The target is the HK97 gp10 family phage protein from Xanthobacter tagetidis.

Target sequence: MVGARRLVSPAVQRAMIETLGQAGDKTRTAVRRALWRQTAAKKYGTIVAATRSYILPAVLEYRIEAKGKGLPIEEFKGLRVTRRGVAAAPWNSARTFKRSFANGGYRARLGSARFPVRRLFGPSMPKELIKDQSAETFERTGAAEVAAILPRRVGRLMP

Starting binder sequence: MSMRERYERQLKRLAEEHGLTPEQVEKLRKIFDEYAERYEKMREEYEKYEDEEDVQPSFSLVDQPIYFPDGKSVFIFLFPFSLSFKKNQ

Here is the predicted structure of the unmutated complex.
């Protein structure tokens, strides 16, 4: 257990929670934007639906989580059906999938035989949340937003 | 920039702003080191479950007041990483 947090006034404690909420929300937005660019999802709403945030006031924690499986390839930019197969640009990296085709969805044969087949998927939001630009944005923006907000909310209450 | 590097930046800022003694700086560094180690360990643990569909990684911002015996207080921010498992309980 860290420090004597219970020694601060209720007003200061509330201000610390509000600081964390405000800084956290701004950090969450920046992370969602980074994740959107990182994955090349078509819609920002896909990112919003795959992520959530909440505050834990008792421990002064703001949490950002991702959920879900790899998304169907049609959720990502660059989706096209070509003579050579299904093309898309998940991770902003254009590619055509081996042995792929459109038939009631976007699928690929696992080998040279007609079956079995599998559906084509792109990035998984849980995997992407914690790496690359998304993770870097969390670390950078979290520190910056708290530093900007805390003195205003708490400094007024500690004269 | 790594989590350790970000904590070190925070530590330098706090030391300058609050005139912290070397002993106070070292106490804060110990806390930051513990969190940085937990962060790295949890990321390594996630690699074992990376393909599990029910693993939900999270980042956290933790606001923590630290009080020193001489009456100084500082607020530190910690960036823990957590895993939770949704599957079957």
């Amino acid at each position: 257990m860290v420090g004597a947090r219970r020694l601060v006034s209720p007003a200061v404690q509330r201000a610390m929670i509000e600081t964390l909420g405000q800084a956290g929300d701004k950090t969450r937005t920046a992370v969602r934007r980074a994740l959107w660019r990182q994955t090349a999802a078509k819609k920002y709403g896909t990112i919003v639906a795959a992520t959530r945030s909440y505050i834990l006031p008792a421990v002064l924690e703001y949490r950002i989580e991702a959920k879900g499986k790899g998304l169907p390839i049609e959720e990502f930019k660059g989706l096209r059906v070509t003579r050579r197969g299904v093309a898309a640009a998940p991770w902003n990296s254009a590619r055509t999938f081996k042995r792929s085709f459109a038939n009631g969805g976007y699928r690929a044969r696992l080998g040279s035989a007609r079956f079995p087949v599998r559906r084509l998927f792109g990035p998984s939001m849980p995997k992407e949340l914690i790496k690359d630009q998304s993770a870097e944005t969390f670390e950078r923006t979290g520190a910056a937003e708290v530093a900007a907000i805390l003195p205003r909310r708490v400094g007024r209450l500690m004269p | 920039m790594s989590m350790r590097e970000r904590y070190e930046r925070q530590l330098k800022r706090l030391a300058e702003e609050h005139g912290l003694t070397p002993e106070q700086v070292e106490k804060l560094r110990k806390i930051f080191d513990e969190y940085a180690e937990r962060y790295e360990k949890m990321r390594e643990e996630y690699e074992k479950y990376e393909d599990e569909e029910d693993v939900q990684p999270s980042f956290s911002l933790v606001d923590q007041p630290i009080y020193f015996p001489d009456g100084k207080s500082v607020f530190i921010f910690l960036f823990p990483f957590s895993l939770s498992f949704k599957k079957n309980q």

All structures and binding changes described here are computed predictions, and none has been confirmed by measurement.

## Variant 1

Phe59→Val alters the binder's first strand, where phenylalanine pairs its backbone with target Ile64 and packs against target Leu129, Ile130, Ala135 and Phe138. With this replacement, predicted affinity falls, and the starting design remains the running best. No reliable pose emerges, but valine is probably too short to fill this hydrophobic pocket.

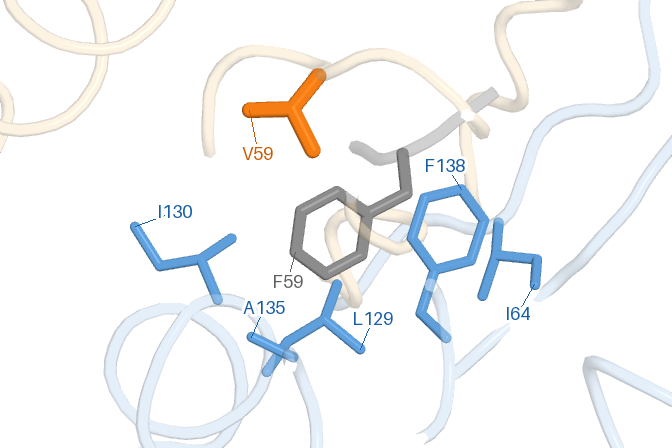
Phe59→Val laid onto the earlier pose near target Ile64, Leu129, Ile130, Ala135 and Phe138, with the old side chain gray, the new one orange and target residues blue. The close-ups each come from a single predicted structure, whose polar contacts are dashed; the description keeps to bonds found in a majority of the models.

## Variant 2

Met1→Ala + Phe59→Asp + Leu61→Tyr changes a terminal residue without steady target contact, the pocket phenylalanine, and a leucine that pairs with target Tyr62 and touches target Phe138 and Gly142. This binder is predicted to engage the target far less tightly than the running best and is dropped. Its pose is uncertain. Burying aspartate's charge is a plausible cost, though the three effects cannot be separated.

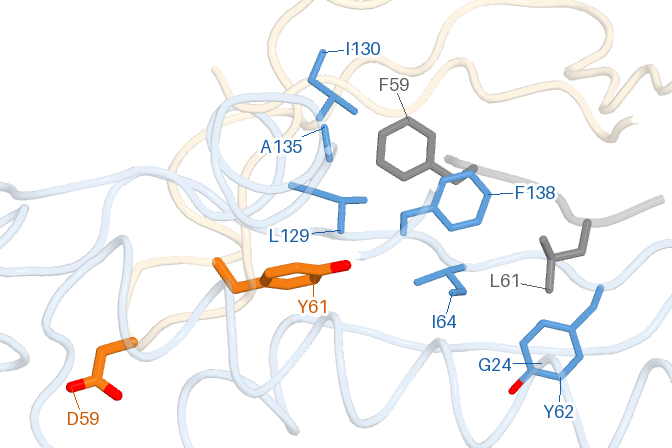
Leu61→Tyr and Phe59→Asp laid onto the earlier pose near target Tyr62, Ile64, Ile130 and Phe138.

## Variant 3

Ser58→Glu replaces a strand serine lying against target Arg63 and Glu65. Against the running best, it likely loses heavily on binding and is set aside. No dependable pose is found; the longer, acidic side chain may crowd the site or repel Glu65.

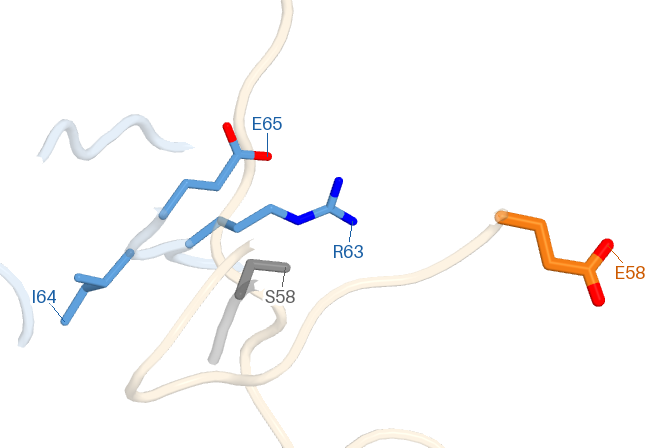
Ser58→Glu laid onto the earlier pose beside target Arg63, Ile64 and Glu65.

## Variant 4

Val55→Glu affects a first-strand residue with no steady target contact. When it enters the binder, predicted affinity drops sharply, so valine stays. The variant has no trustworthy pose, and the contacts do not explain the loss.

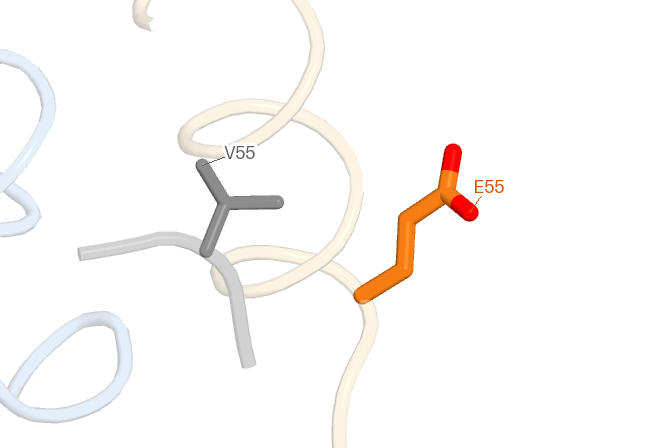
Val55→Glu laid onto the earlier pose, with no target residue close enough to draw.

## Variant 5

Glu53→Leu replaces a loop glutamate that forms a salt bridge with target Lys69. The binder bearing it is predicted to hold the target much less tightly and is discarded. The model cannot place it reliably. Leucine cannot pair with lysine, but the cost may lie more in putting a greasy side chain at a polar site.

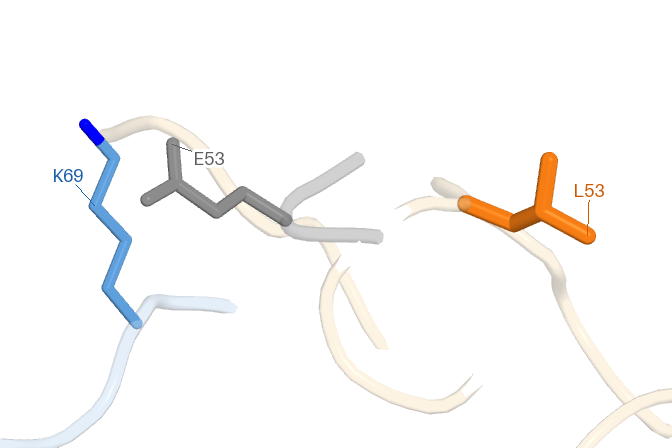
Glu53→Leu laid onto the earlier pose near target Lys69.

## Variant 6

Tyr67→Ile changes a loop residue resting on target Ala4 and Val8. It likely loses to the running best on binding by a wide margin and is not kept. The pose is unresolved, though branched isoleucine may cover this patch less well than a flat ring.

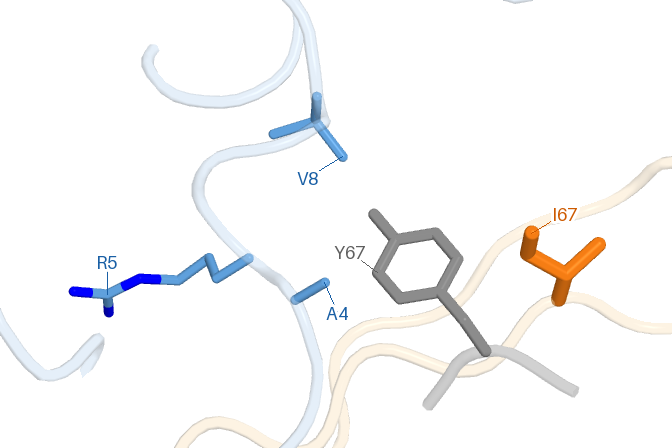
Tyr67→Ile laid onto the earlier pose near target Ala4, Arg5 and Val8.

## Variant 7

Phe75→Pro replaces a loop phenylalanine that touches target Met16, Leu150, Val154 and Met158. With proline in place, predicted affinity rises, and this variant becomes the running best.

Pro75 only grazes target Leu150. Elsewhere, binder Phe77 gains contact with target Gly142 and Ala143, and binder Gln56 with target Lys67, while binder Arg43 loses its hydrogen bond to the target Ile130 backbone. Proline restricts backbone motion, so it may help by shaping the loop and letting the adjoining strand settle.

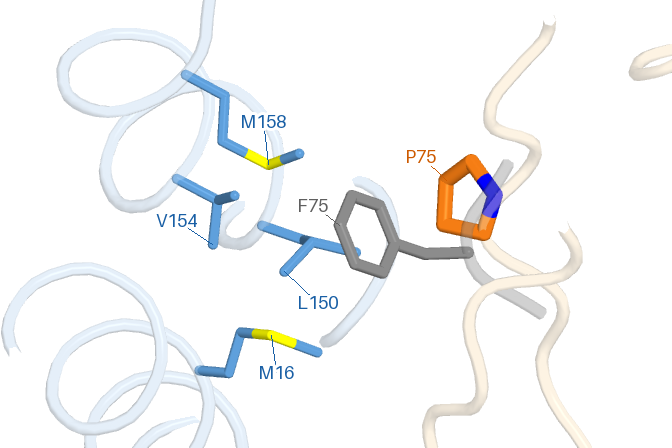
Phe75→Pro near target Met16, Leu150, Val154 and Met158.

## Variant 8

Gln56→Leu + Phe77→Leu + Phe81→Trp alters both binder strands. Gln56 touches target Glu65 and Lys67, Phe77 covers target Gly142, Ala143 and Val146, and Phe81 meets target Ile130. This binder is expected to engage far less tightly than the running best and is dropped. With no credible pose, lost polarity at 56, reduced coverage at 77 and crowding at 81 all remain possible causes.

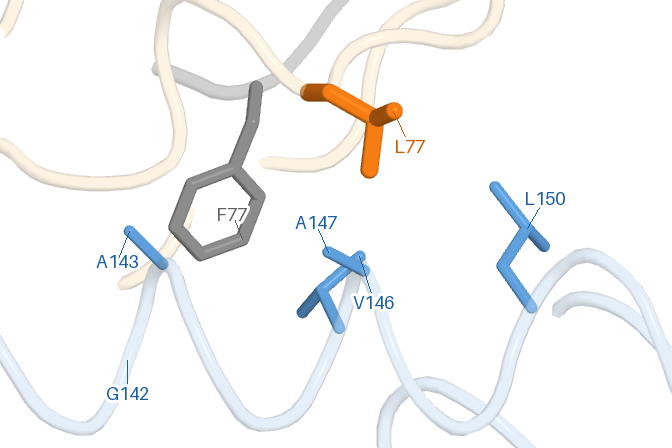
Phe77→Leu laid onto the earlier pose near target Gly142, Ala143, Val146 and Leu150.

## Variant 9

Arg43→Lys + Glu53→Leu + Phe79→Trp changes a helix arginine that brushes target Ile130, the partner of target Lys69, and a strand residue against target Phe138 and Glu139. The combination likely loses badly on binding and is not retained. Its pose is undetermined. Glu53→Leu was already costly alone, so little can be inferred about the other two.

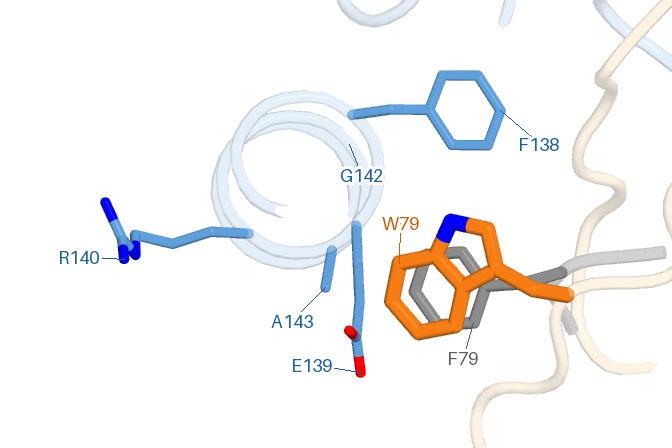
Phe79→Trp near target Phe138, Glu139, Gly142 and Ala143.

## Variant 10

Val62→Pro replaces a first-strand valine that contacts target Glu61. Predicted affinity falls steeply with this replacement, and valine stays. No reliable pose results. Proline lacks an amide hydrogen and fits poorly within a strand, so it probably disturbs the neighboring backbone pairing with the target.

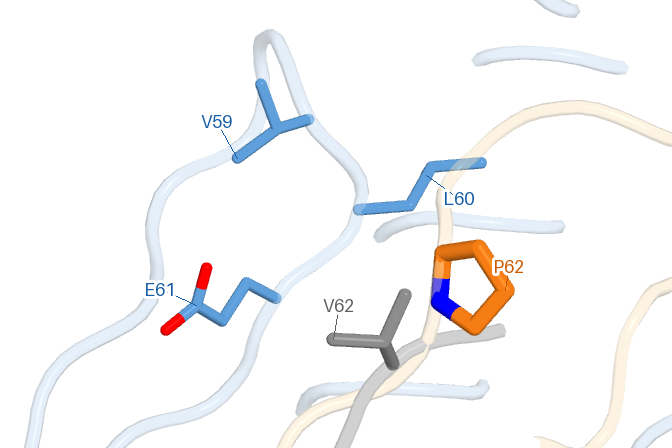
Val62→Pro laid onto the earlier pose beside target Val59, Leu60 and Glu61.

## Variant 11

Tyr39→Leu alters the binder's second helix. The tyrosine hydrogen-bonds to target Glu139 in the starting design but has no steady target contact in the running best. The binder bearing leucine is predicted to bind much less tightly and is discarded. Its placement is uncertain, and the running best's contacts offer no explanation.

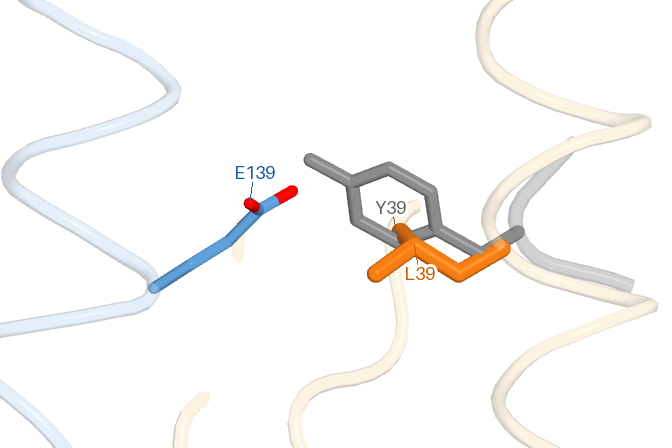
Tyr39→Leu near target Glu139.

## Variant 12

Ser60→Arg replaces a strand serine that hydrogen-bonds to target Glu61. Against the running best, it likely loses heavily on binding and is set aside. No convincing pose is found. Although arginine could pair with glutamate, it may be too bulky here or be repelled by nearby target Arg63.

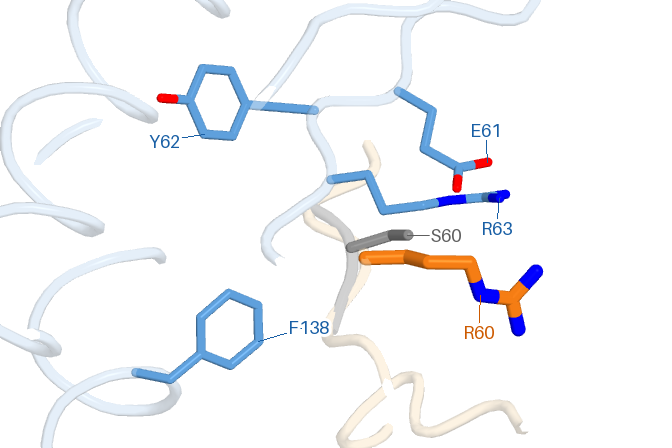
Ser60→Arg near target Glu61, Tyr62, Arg63 and Phe138.

## Variant 13

Phe81→Met changes the second-strand residue lying against target Ile130. With methionine there, predicted affinity rises greatly, making this the running best.

Met81 keeps the Ile130 contact. Binder Arg43 gains a salt bridge with target Glu139, binder Tyr49 a backbone hydrogen bond to target Lys127, and binder Asp63 a contact with target Leu60. Binder Phe77 and Phe79 give up some packing. A flexible hydrophobic chain may let the surrounding interface seat better than a rigid ring does.

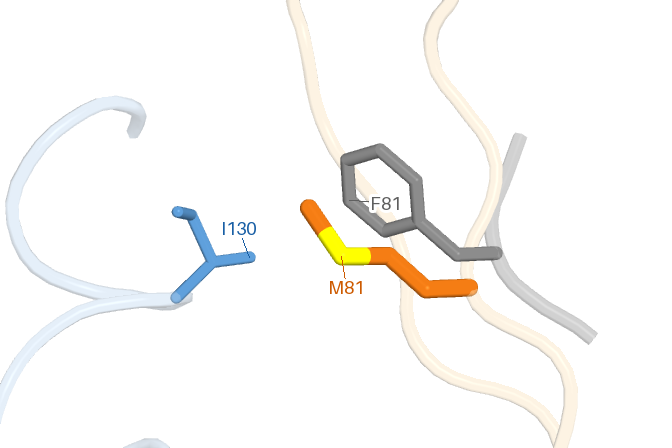
Phe81→Met beside target Ile130.

## Variant 14

Pro57→Ile + Phe59→Leu + Ser60→Gly rewrites the first strand. Pro57 touches target Pro126 and Ile130, Phe59 fills the pocket, and Ser60 bonds to target Glu61. This binder is predicted to engage far less tightly than the running best and is dropped.

The strand slips by two residues. Ile57 takes over the pairing with target Ile64 and packs against target Leu129 and Phe138. Leu59 pairs with target Tyr62, displacing binder Leu61, and Gly60 makes only glancing contacts. The shifted register may suit the pocket poorly, though no single replacement can be blamed.

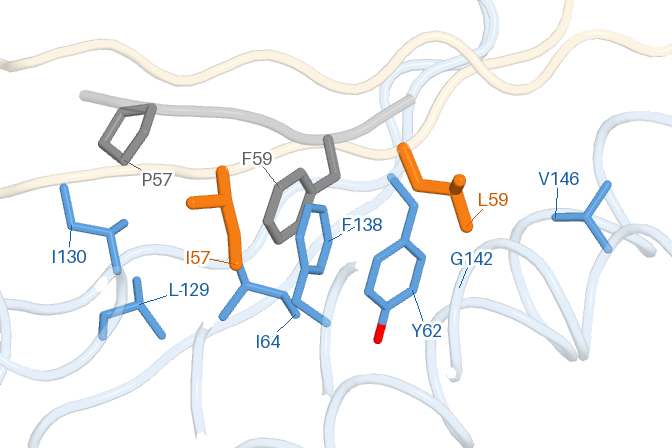
Phe59→Leu and Pro57→Ile, with the old binder laid onto the new pose, near target Tyr62, Ile64, Leu129 and Phe138.

## Variant 15

Asp63→Leu + Ser73→Gln + Pro80→Ser changes three separate sites. Asp63 pairs its backbone with target Leu60 and forms a salt bridge with target Arg153, Ser73 skims target Arg5, and Pro80 has no steady target contact. The combination likely wins on binding by a wide margin and becomes the running best.

Leu63 keeps the backbone bond and trades the salt bridge for packing against target Met16, Thr19, Leu20 and Leu150. Neither Gln73 nor Ser80 touches the target steadily. Binder Pro65 and Pro75 gain contacts with target Val8 and Met158, respectively, while a few others lapse. Leucine plausibly suits this largely nonpolar site better than aspartate, but its share of the gain is not isolated.

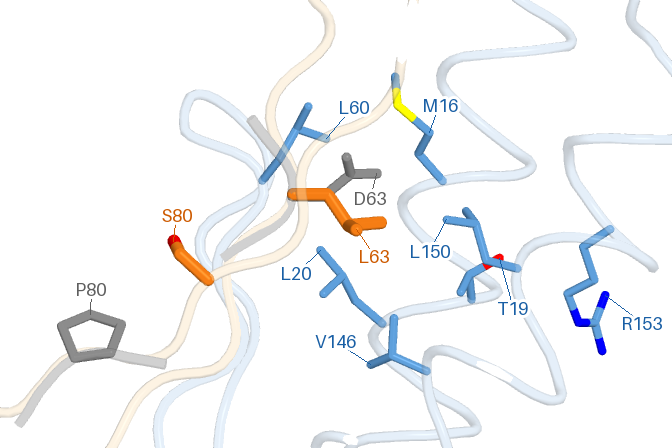
Asp63→Leu and Pro80→Ser, with target Met16, Thr19, Leu20, Leu150 and Arg153.

## Variant 16

Arg43→Thr + Glu53→Arg + Phe59→Tyr replaces the pocket phenylalanine and two charged residues. Arg43 bonds to target Glu139 and the Ile130 backbone, and Glu53 pairs with target Lys69. With these replacements, predicted affinity holds about level, and the running best stays unchanged.

Thr43 and Arg53 make no steady target contact, and binder Tyr39 loses a hydrogen bond to target Glu139 that it had regained. Tyr59 keeps the backbone pairing and most pocket contacts, adding hydrogen bonds to target Ser134 and the Leu129 backbone. These may offset the losses, or the salt bridges may contribute little.

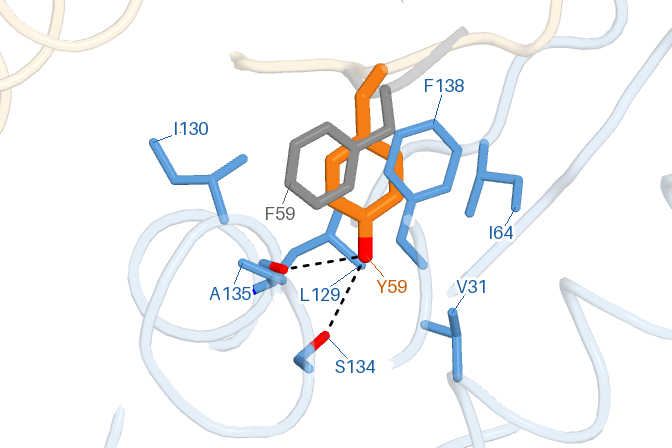
Phe59→Tyr near target Ile64, Leu129, Ile130, Ser134 and Phe138.

## What the target wants

The best design overall is variant 15, which carries Asp63→Leu + Ser73→Gln + Phe75→Pro + Pro80→Ser + Phe81→Met and is predicted to bind far better than the starting design.

Final binder sequence: MSMRERYERQLKRLAEEHGLTPEQVEKLRKIFDEYAERYEKMREEYEKYEDEEDVQPSFSLVLQPIYFPDGKQVPIFLFSMSLSFKKNQ

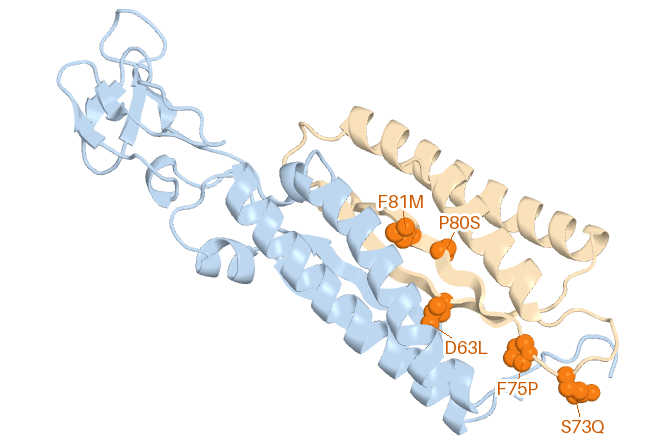
The final complex, with the target pale blue, the binder pale orange and side chains that differ from the start as orange spheres.

The predictions favor a binder strand whose positions 59, 61 and 63 pair by their backbones with target Ile64, Tyr62 and Leu60. Their side chains pack into hydrophobic sites, with an aromatic ring favored at 59 and leucine at 61 and, more tentatively, 63. Small polar serines at binder positions 58 and 60 suit target Glu65 and Glu61.

Beyond that strand, the models prefer tyrosine at 67, proline at 75 and flexible methionine at 81, while binder Phe77 and Phe79 cover the target's helices. Binder Tyr39 and Val55 appear worth keeping, for reasons the contacts leave unclear. The salt bridges from binder positions 43 and 53 seem dispensable, at least alongside Tyr59.

The predictions disfavor a small side chain at 59, long charged ones at 58 or 60, glutamate at 55, leucine at 53, proline at 62, and combinations that push the strand out of register.